Student: How can a small helical binder cover a patch that mixes greasy and aromatic side chains with exposed backbone and charged groups? The target is a putative restriction endonuclease domain-containing protein from Cyanobacteriota, and the binder has 65 residues.

Target sequence: MVQNSPSPPINRLLKIAIIEVVSQTYRNEYSDKLIEYQDLGALYYVIYSSRCRRKPHLEIYKLVNGKYELQQGNPVWLPEIGLGIGCERGNYGGLTREWLYWYDAEGKRHSTSEEQIKEKVQEALTAQQEAKLARQEAKLAKQATQLAQQQAQRAQQRAQEEAQRAEKLAQRLRELGINPDNL

Starting binder: NSSDDADENHIVELILTFLGIIIRKYPDPEYISDAIQILESLYMEVKSPEAKAMIAAFIEELKAQ

Predicted complex (target, then binder):
Amino acid sequence: MVQNSPSPPINRLLKIAIIEVVSQTYRNEYSDKLIEYQDLGALYYVIYSSRCRRKPHLEIYKLVNGKYELQQGNPVWLPEIGLGIGCERGNYGGLTREWLYWYDAEGKRHSTSEEQIKEKVQEALTAQQEAKLARQEAKLAKQATQLAQQQAQRAQQRAQEEAQRAEKLAQRLRELGINPDNL
Amino acid sequence: NSSDDADENHIVELILTFLGIIIRKYPDPEYISDAIQILESLYMEVKSPEAKAMIAAFIEELKAQ
């Protein structure tokens, strides 16, 4: 055994929570592990059964004064982690049944990757539709601007034509010795 | 059999969510190394190809940090 530093801990994430999945009746199968993880100092020991029968799928032990105490509730709040853990009916992988989930501080169930993908696809479709409408609005605004510019050009041309006529008339009057201001 | 894959995929997803939250809360390079160690062990234990793919992708994401 090589000791290169003061007794380094086993993986520090294991000291926060250990999750064990069991598929059968298990009283004798994990009792030694419960004592082992208690001695290791793991803050939470979570035992999840995939059996969907009548017994709880979920047992959560919290280390309190060196001993594991079975937690009550669904979900169970884990303050040190900032999450809740529990079971509720949902769809995953096409199967509708009770599944294990994380919960946030507001009690909202965390979305699965399937649910997040559906949400992102819907968000992308909505954004695409909004972009299409914005392009249509921009096109209409451009057309309105072009029409207004054409109208302004026509008005300017008429004003120039009237100014030219007035200037020619004034010039003709001066050539005849008449002051255009006295008319 | 598809139920066994769904069970395994679900648990893996639960574990990855937990690790992602812990790493954000404790942005310590040693926790990233610890998470990769756990995930490599988990990769060898799971049988579902989808579960293996999820684990491998998460490991690559962690190494890119």

Tutor: It has to bury nonpolar surface while finding partners for the polar groups it covers. Here the binder's first helix lies against the target's strands, and its second meets a loop near the target's N-terminus. All the structures and outcomes we discuss are model predictions, untested by experiment.

Student: In the first helix, binder Thr17 rests against target Trp102. What does T17I do?

Tutor: Predicted affinity is about the same, so the starting design remains the baseline, the best so far. Isoleucine touches the same tryptophan and finds no additional partner.

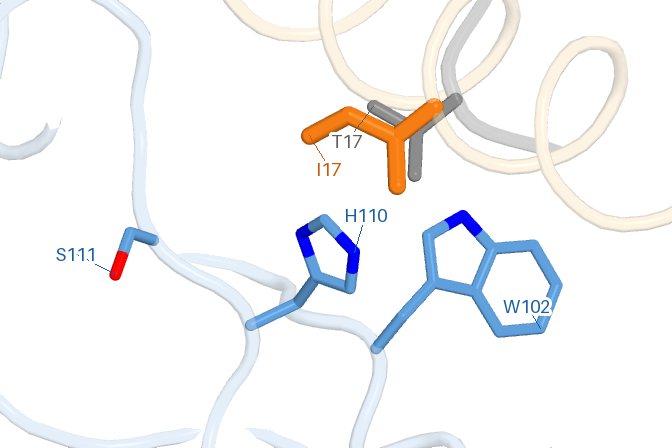
Binder substitution T17I beside target Trp102, His110 and Ser111, with the old side chain gray, the new one orange and target residues blue. These views use one predicted model apiece and draw its polar contacts as dashes; the text goes by what most predictions agree on, which may be fewer bonds.

Student: Binder Glu13 hydrogen-bonds to target Tyr92 and Ser113, while binder Leu14 lies against target Leu100, Tyr101 and Trp102. What about E13V with L14I?

Tutor: The pair is predicted to diminish binding. Valine touches target Tyr92 and Thr112, but its side chain cannot hydrogen-bond. Isoleucine keeps a backbone hydrogen bond to target Trp102 and loses Tyr101. The missing polar bonds are a plausible cause, though this design cannot separate the substitutions.

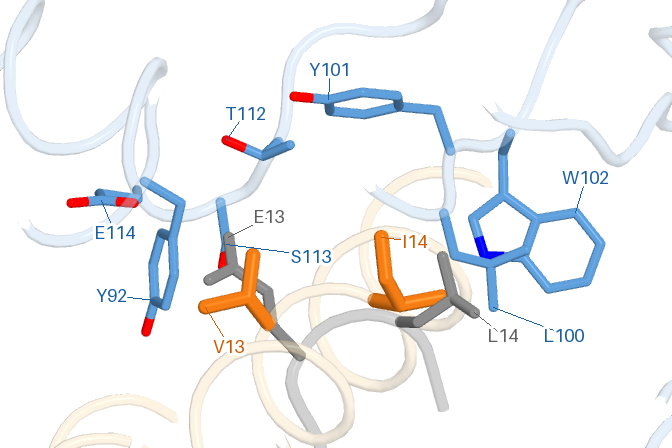
E13V and L14I near target Tyr92, Leu100, Tyr101, Trp102 and Ser113.

Student: And E13A alone, replacing that same hydrogen-bonding glutamate?

Tutor: Predicted affinity is lower. Alanine touches only target Tyr92, the binder shifts, and its Glu30 loses a salt bridge to target Arg12. The carboxylate probably helps hold the helix in place.

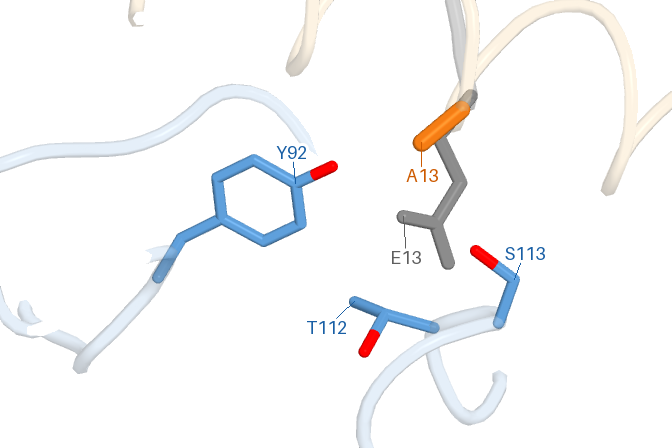
E13A with target Tyr92, Thr112 and Ser113.

Student: What if E30V replaces that second-helix glutamate, the partner of target Arg12?

Tutor: Predicted binding hardly changes, although valine makes no lasting target contact. The salt bridge seems dispensable, perhaps because water competes well for such charges.

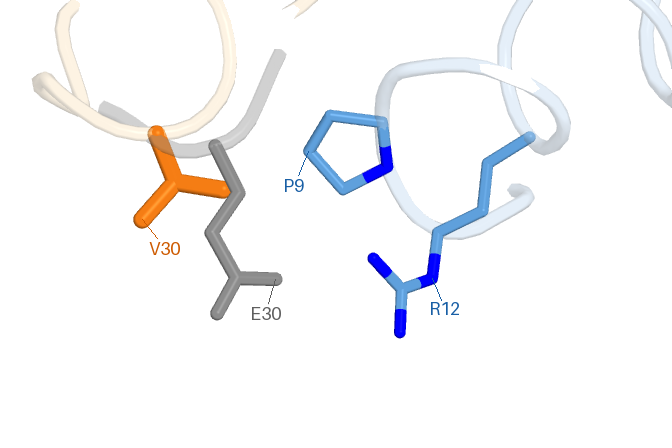
E30V near target Pro9 and Arg12.

Student: Binder His10 nestles among target Tyr92, Trp99 and Leu100, hydrogen-bonding to the leucine's backbone. Binder Ile38 touches target Asn11 and Leu13. How does H10I with I38W fare?

Tutor: It leaves predicted affinity roughly level. Isoleucine keeps the aromatic neighbors but loses the hydrogen bond, tryptophan meets target Leu14, and the binder repositions. New contacts, including a hydrogen bond from binder Asp7 to target Ser50, may offset the losses.

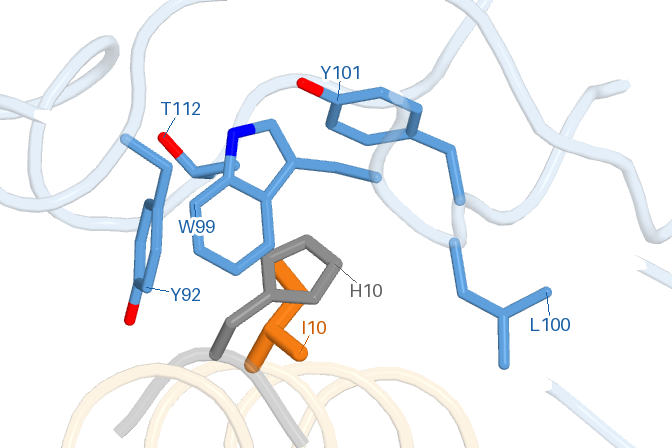
H10I among target Tyr92, Trp99 and Leu100.

Student: Suppose H10I comes with I11Y instead, where binder Ile11 touches target Val21?

Tutor: Again predicted affinity is essentially unchanged. Tyrosine keeps target Val21 and reaches Ile19, hydrogen-bonding to its backbone. That may compensate for the bond histidine made.

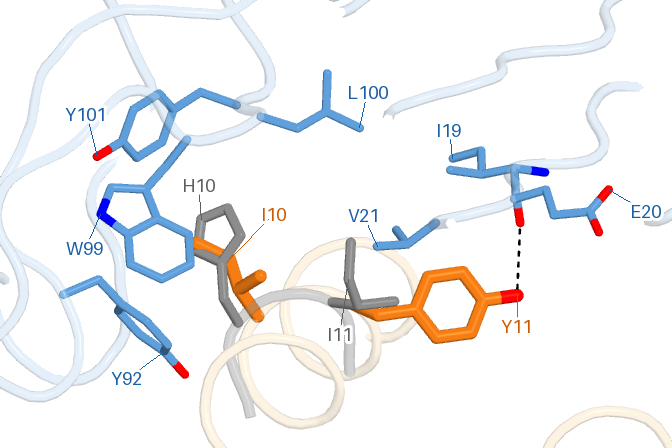
H10I and I11Y near target Ile19, Val21, Tyr92, Trp99 and Leu100.

Student: Next come S3E, D7E, E13D and I21S, all in the first helix. Binder Ser3 grazes target Leu95 and Arg97, Asp7 pairs with that arginine, Glu13 bonds to target Tyr92 and Ser113, and Ile21 touches target Leu83.

Tutor: Together they are predicted to boost binding, and all carry forward into a new baseline. Binder Glu3 forms a salt bridge with target Arg97, and binder Glu7 with both Arg51 and Arg97. The shorter acid at position 13 preserves the hydrogen bonds, and serine still touches target Leu83. Longer acids may reach the arginines better, but no single substitution can take the credit.

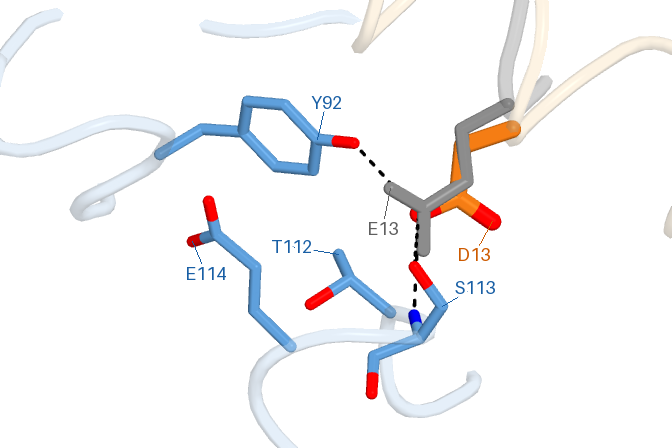
E13D beside target Tyr92, Thr112 and Ser113.

Student: Binder Thr17 still rests on target Trp102. What does T17I do in this baseline?

Tutor: This time predicted affinity is higher, and the substitution is kept. Isoleucine now touches target His110 as well as Trp102. The preceding changes may have seated the helix so that the larger nonpolar group reaches both rings. A substitution's value can depend on its surroundings.

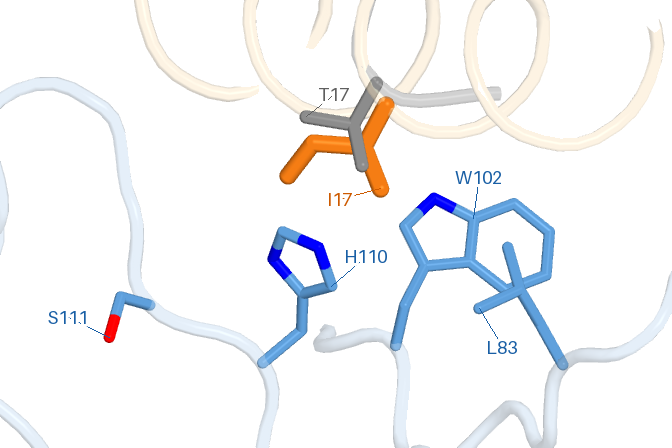
T17I with target Leu83, Trp102 and His110.

Student: What about A6P with E45N? Binder Ala6 only brushes target Tyr92, Gly93 and Leu95, and binder Glu45 has no persistent partner.

Tutor: Predicted affinity is lower. Proline contacts target Leu95 and asparagine finds no steady partner, while binder Glu3 loses its hold on target Leu95 and Arg97. Proline's rigid backbone may disturb the start of the helix, though its effect is not isolated.

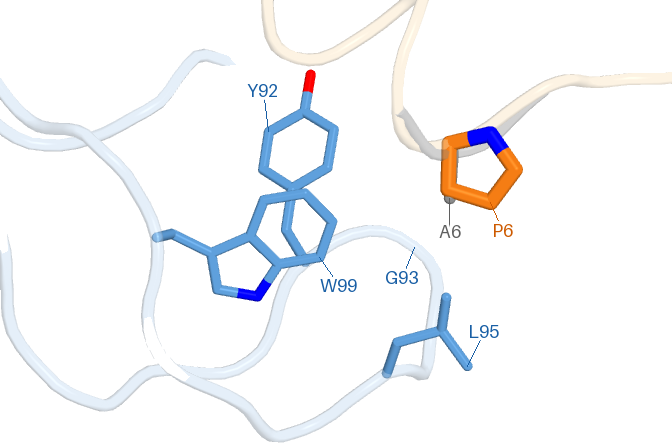
A6P near target Tyr92, Gly93 and Leu95.

Student: Now H10F, L19V, K25F and E45T. Binder His10 bonds to target Leu100's backbone, Leu19 skims target Leu13, Lys25 touches target Glu80, and Glu45 remains unpaired.

Tutor: This combination is predicted to diminish binding. Binder Phe10 sits among target Tyr48, Tyr92, Trp99 and Leu100 without the hydrogen bond, and binder Phe25 spreads over target Glu80, Ile81 and Gly82. Valine and threonine make little or no contact. Designs with isoleucine at position 10 also lack that bond yet hold level, so its loss is not a sufficient explanation, and the cause stays unclear.

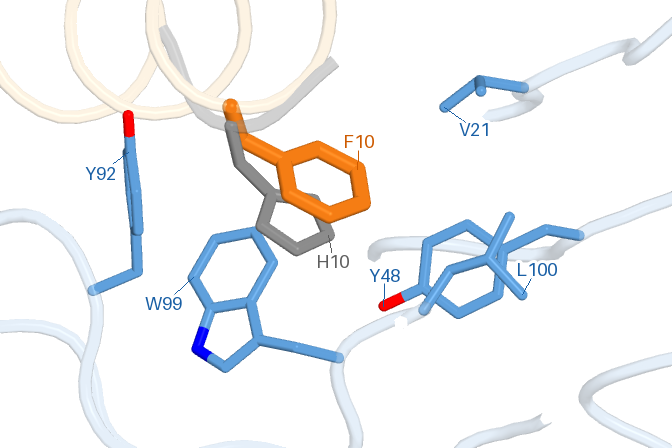
H10F among target Tyr48, Tyr92, Trp99 and Leu100.

Student: Binder Glu7 forms a salt bridge with target Arg97, and binder Glu30 with target Arg12. What happens with E7R and E30D?

Tutor: Predicted affinity stays about where it was, so the baseline stands. Aspartate retains its salt bridge, while the new arginine sits near the like charges of target Arg51 and Arg97. The contacts do not explain this tolerance, but it suggests that an acid at position 7 is not essential.

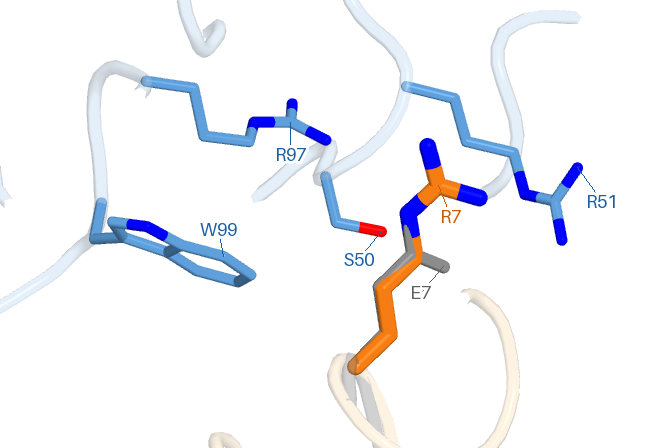
E7R near target Arg51, Arg97 and Trp99.

Student: Binder Asp13 hydrogen-bonds to target Tyr92 and to Ser113, including its backbone. What does D13S give?

Tutor: Predicted affinity is lower. Serine scarcely reaches either residue, and the hydrogen bonds vanish. Polarity alone seems insufficient: this spot probably needs a carboxylate's reach and ability to accept several bonds.

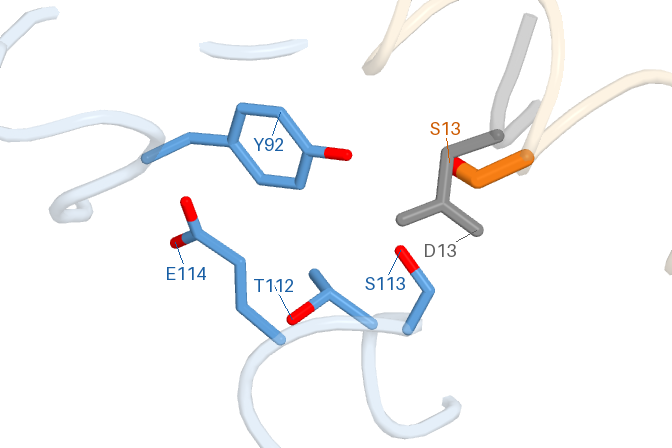
D13S with target Tyr92, Thr112 and Ser113.

Student: Consider I11Y, E30D, Y31L and D34Y. Binder Ile11 touches target Val21 and Tyr48. In the second helix, Glu30 and Asp34 pair with target Arg12, and Tyr31 lies against target Arg12 and Leu13.

Tutor: There is no clear change in predicted binding, and none is kept. Binder Tyr11 touches target Ile19 and Val21. The salt bridges disappear, binder Leu31 and Tyr34 settle against target Ile10, and binder Asp30 just brushes it. This target loop apparently accepts quite different chemistry.

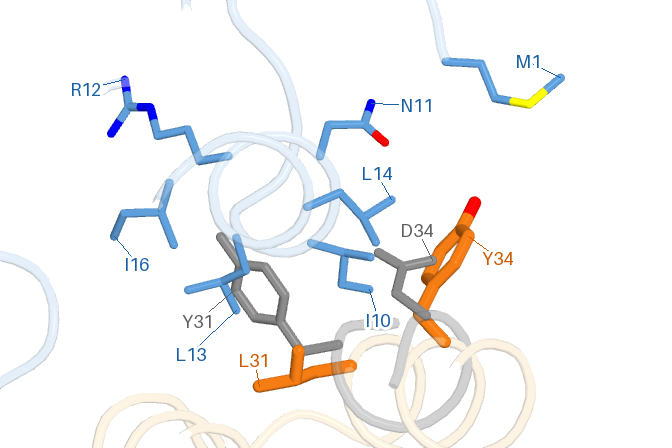
Y31L and D34Y beside target Ile10, Asn11, Arg12 and Leu13.

Student: And L14I with F18G? Binder Leu14 contacts target Leu100, Tyr101 and Trp102, and binder Phe18 contacts target Ile16, Ala17, Ile81 and Trp102.

Tutor: Predicted affinity is higher, making this the baseline. Isoleucine keeps target Leu100 and the backbone bond to Trp102, while glycine makes only faint contact. Binder Ile11 gains target Ile19, and binder Ile15 gains target Asn11 and Leu13. Removing the ring may let neighboring side chains fit more closely, but neither substitution is examined alone.

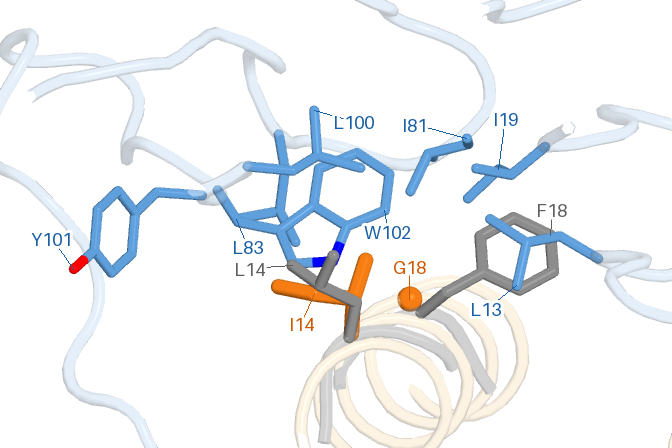
L14I and F18G near target Leu13, Ile81, Leu100 and Trp102.

Student: What about D13T with I14L? Binder Asp13 still bonds to target Tyr92 and Ser113, and binder Ile14 rests on target Leu100 and Trp102.

Tutor: These substitutions are predicted to diminish binding. Leucine regains target Tyr101, but threonine only grazes target Tyr92 and loses the hydrogen bonds. Binder Asn9 also loses its backbone bond to that tyrosine. Removing the carboxylate is the likely cause, in line with the alanine and serine designs.

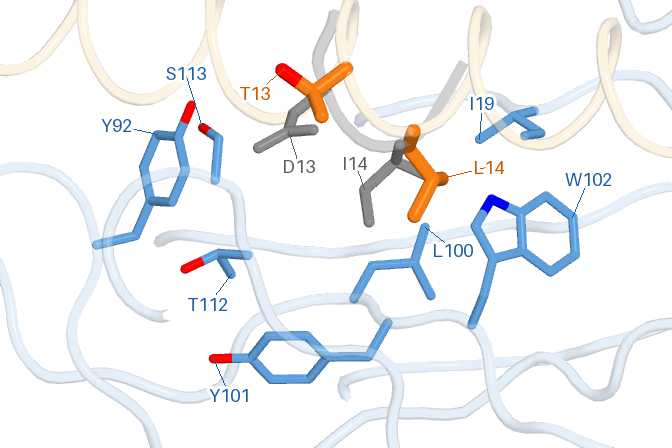
D13T and I14L with target Tyr92, Leu100, Tyr101, Trp102 and Ser113.

Student: Which design comes out best overall?

Tutor: The one carrying S3E, D7E, E13D, L14I, T17I, F18G and I21S. Its predicted affinity is far higher than the starting design's, and its interface is modelled with confidence.

Final binder: NSEDDAEENHIVDIILIGLGSIIRKYPDPEYISDAIQILESLYMEVKSPEAKAMIAAFIEELKAQ

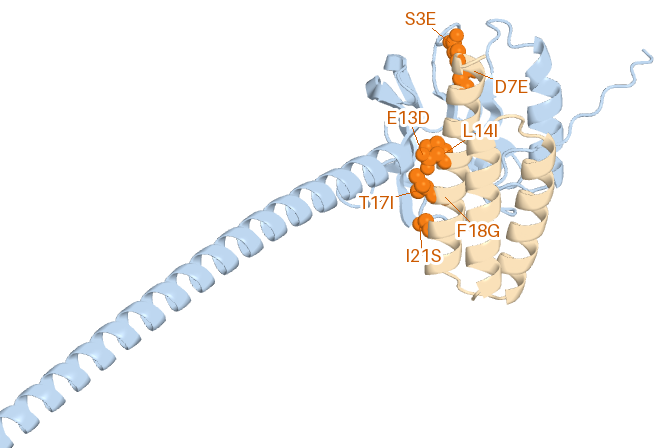
The final complex, with the target pale blue, the binder pale orange and side chains that differ from the start as orange spheres.

Student: So what does this target want from a binder?

Tutor: The predictions favor an interface carried by the first helix. The clearest requirement is an acid at binder position 13, bonding to target Tyr92 and Ser113. Beside it, they favor aliphatic side chains at binder positions 14 and 17 against target Trp102, with Ile17 helping when it also reaches target His110. Binder His10 suits the aromatic cluster around target Trp99, though isoleucine is tolerated in combination.

Small residues at binder positions 18 and 21, and glutamates at 3 and 7 facing target Arg51 and Arg97, belong to favored combinations, but their individual worth is unresolved. The second helix is more permissive, and its salt bridges to target Arg12 appear optional. Above all, the predictions argue against alanine, valine, serine or threonine at binder position 13. More tentatively, they discourage proline at 6 and adding aromatic bulk at 10 and 25 together.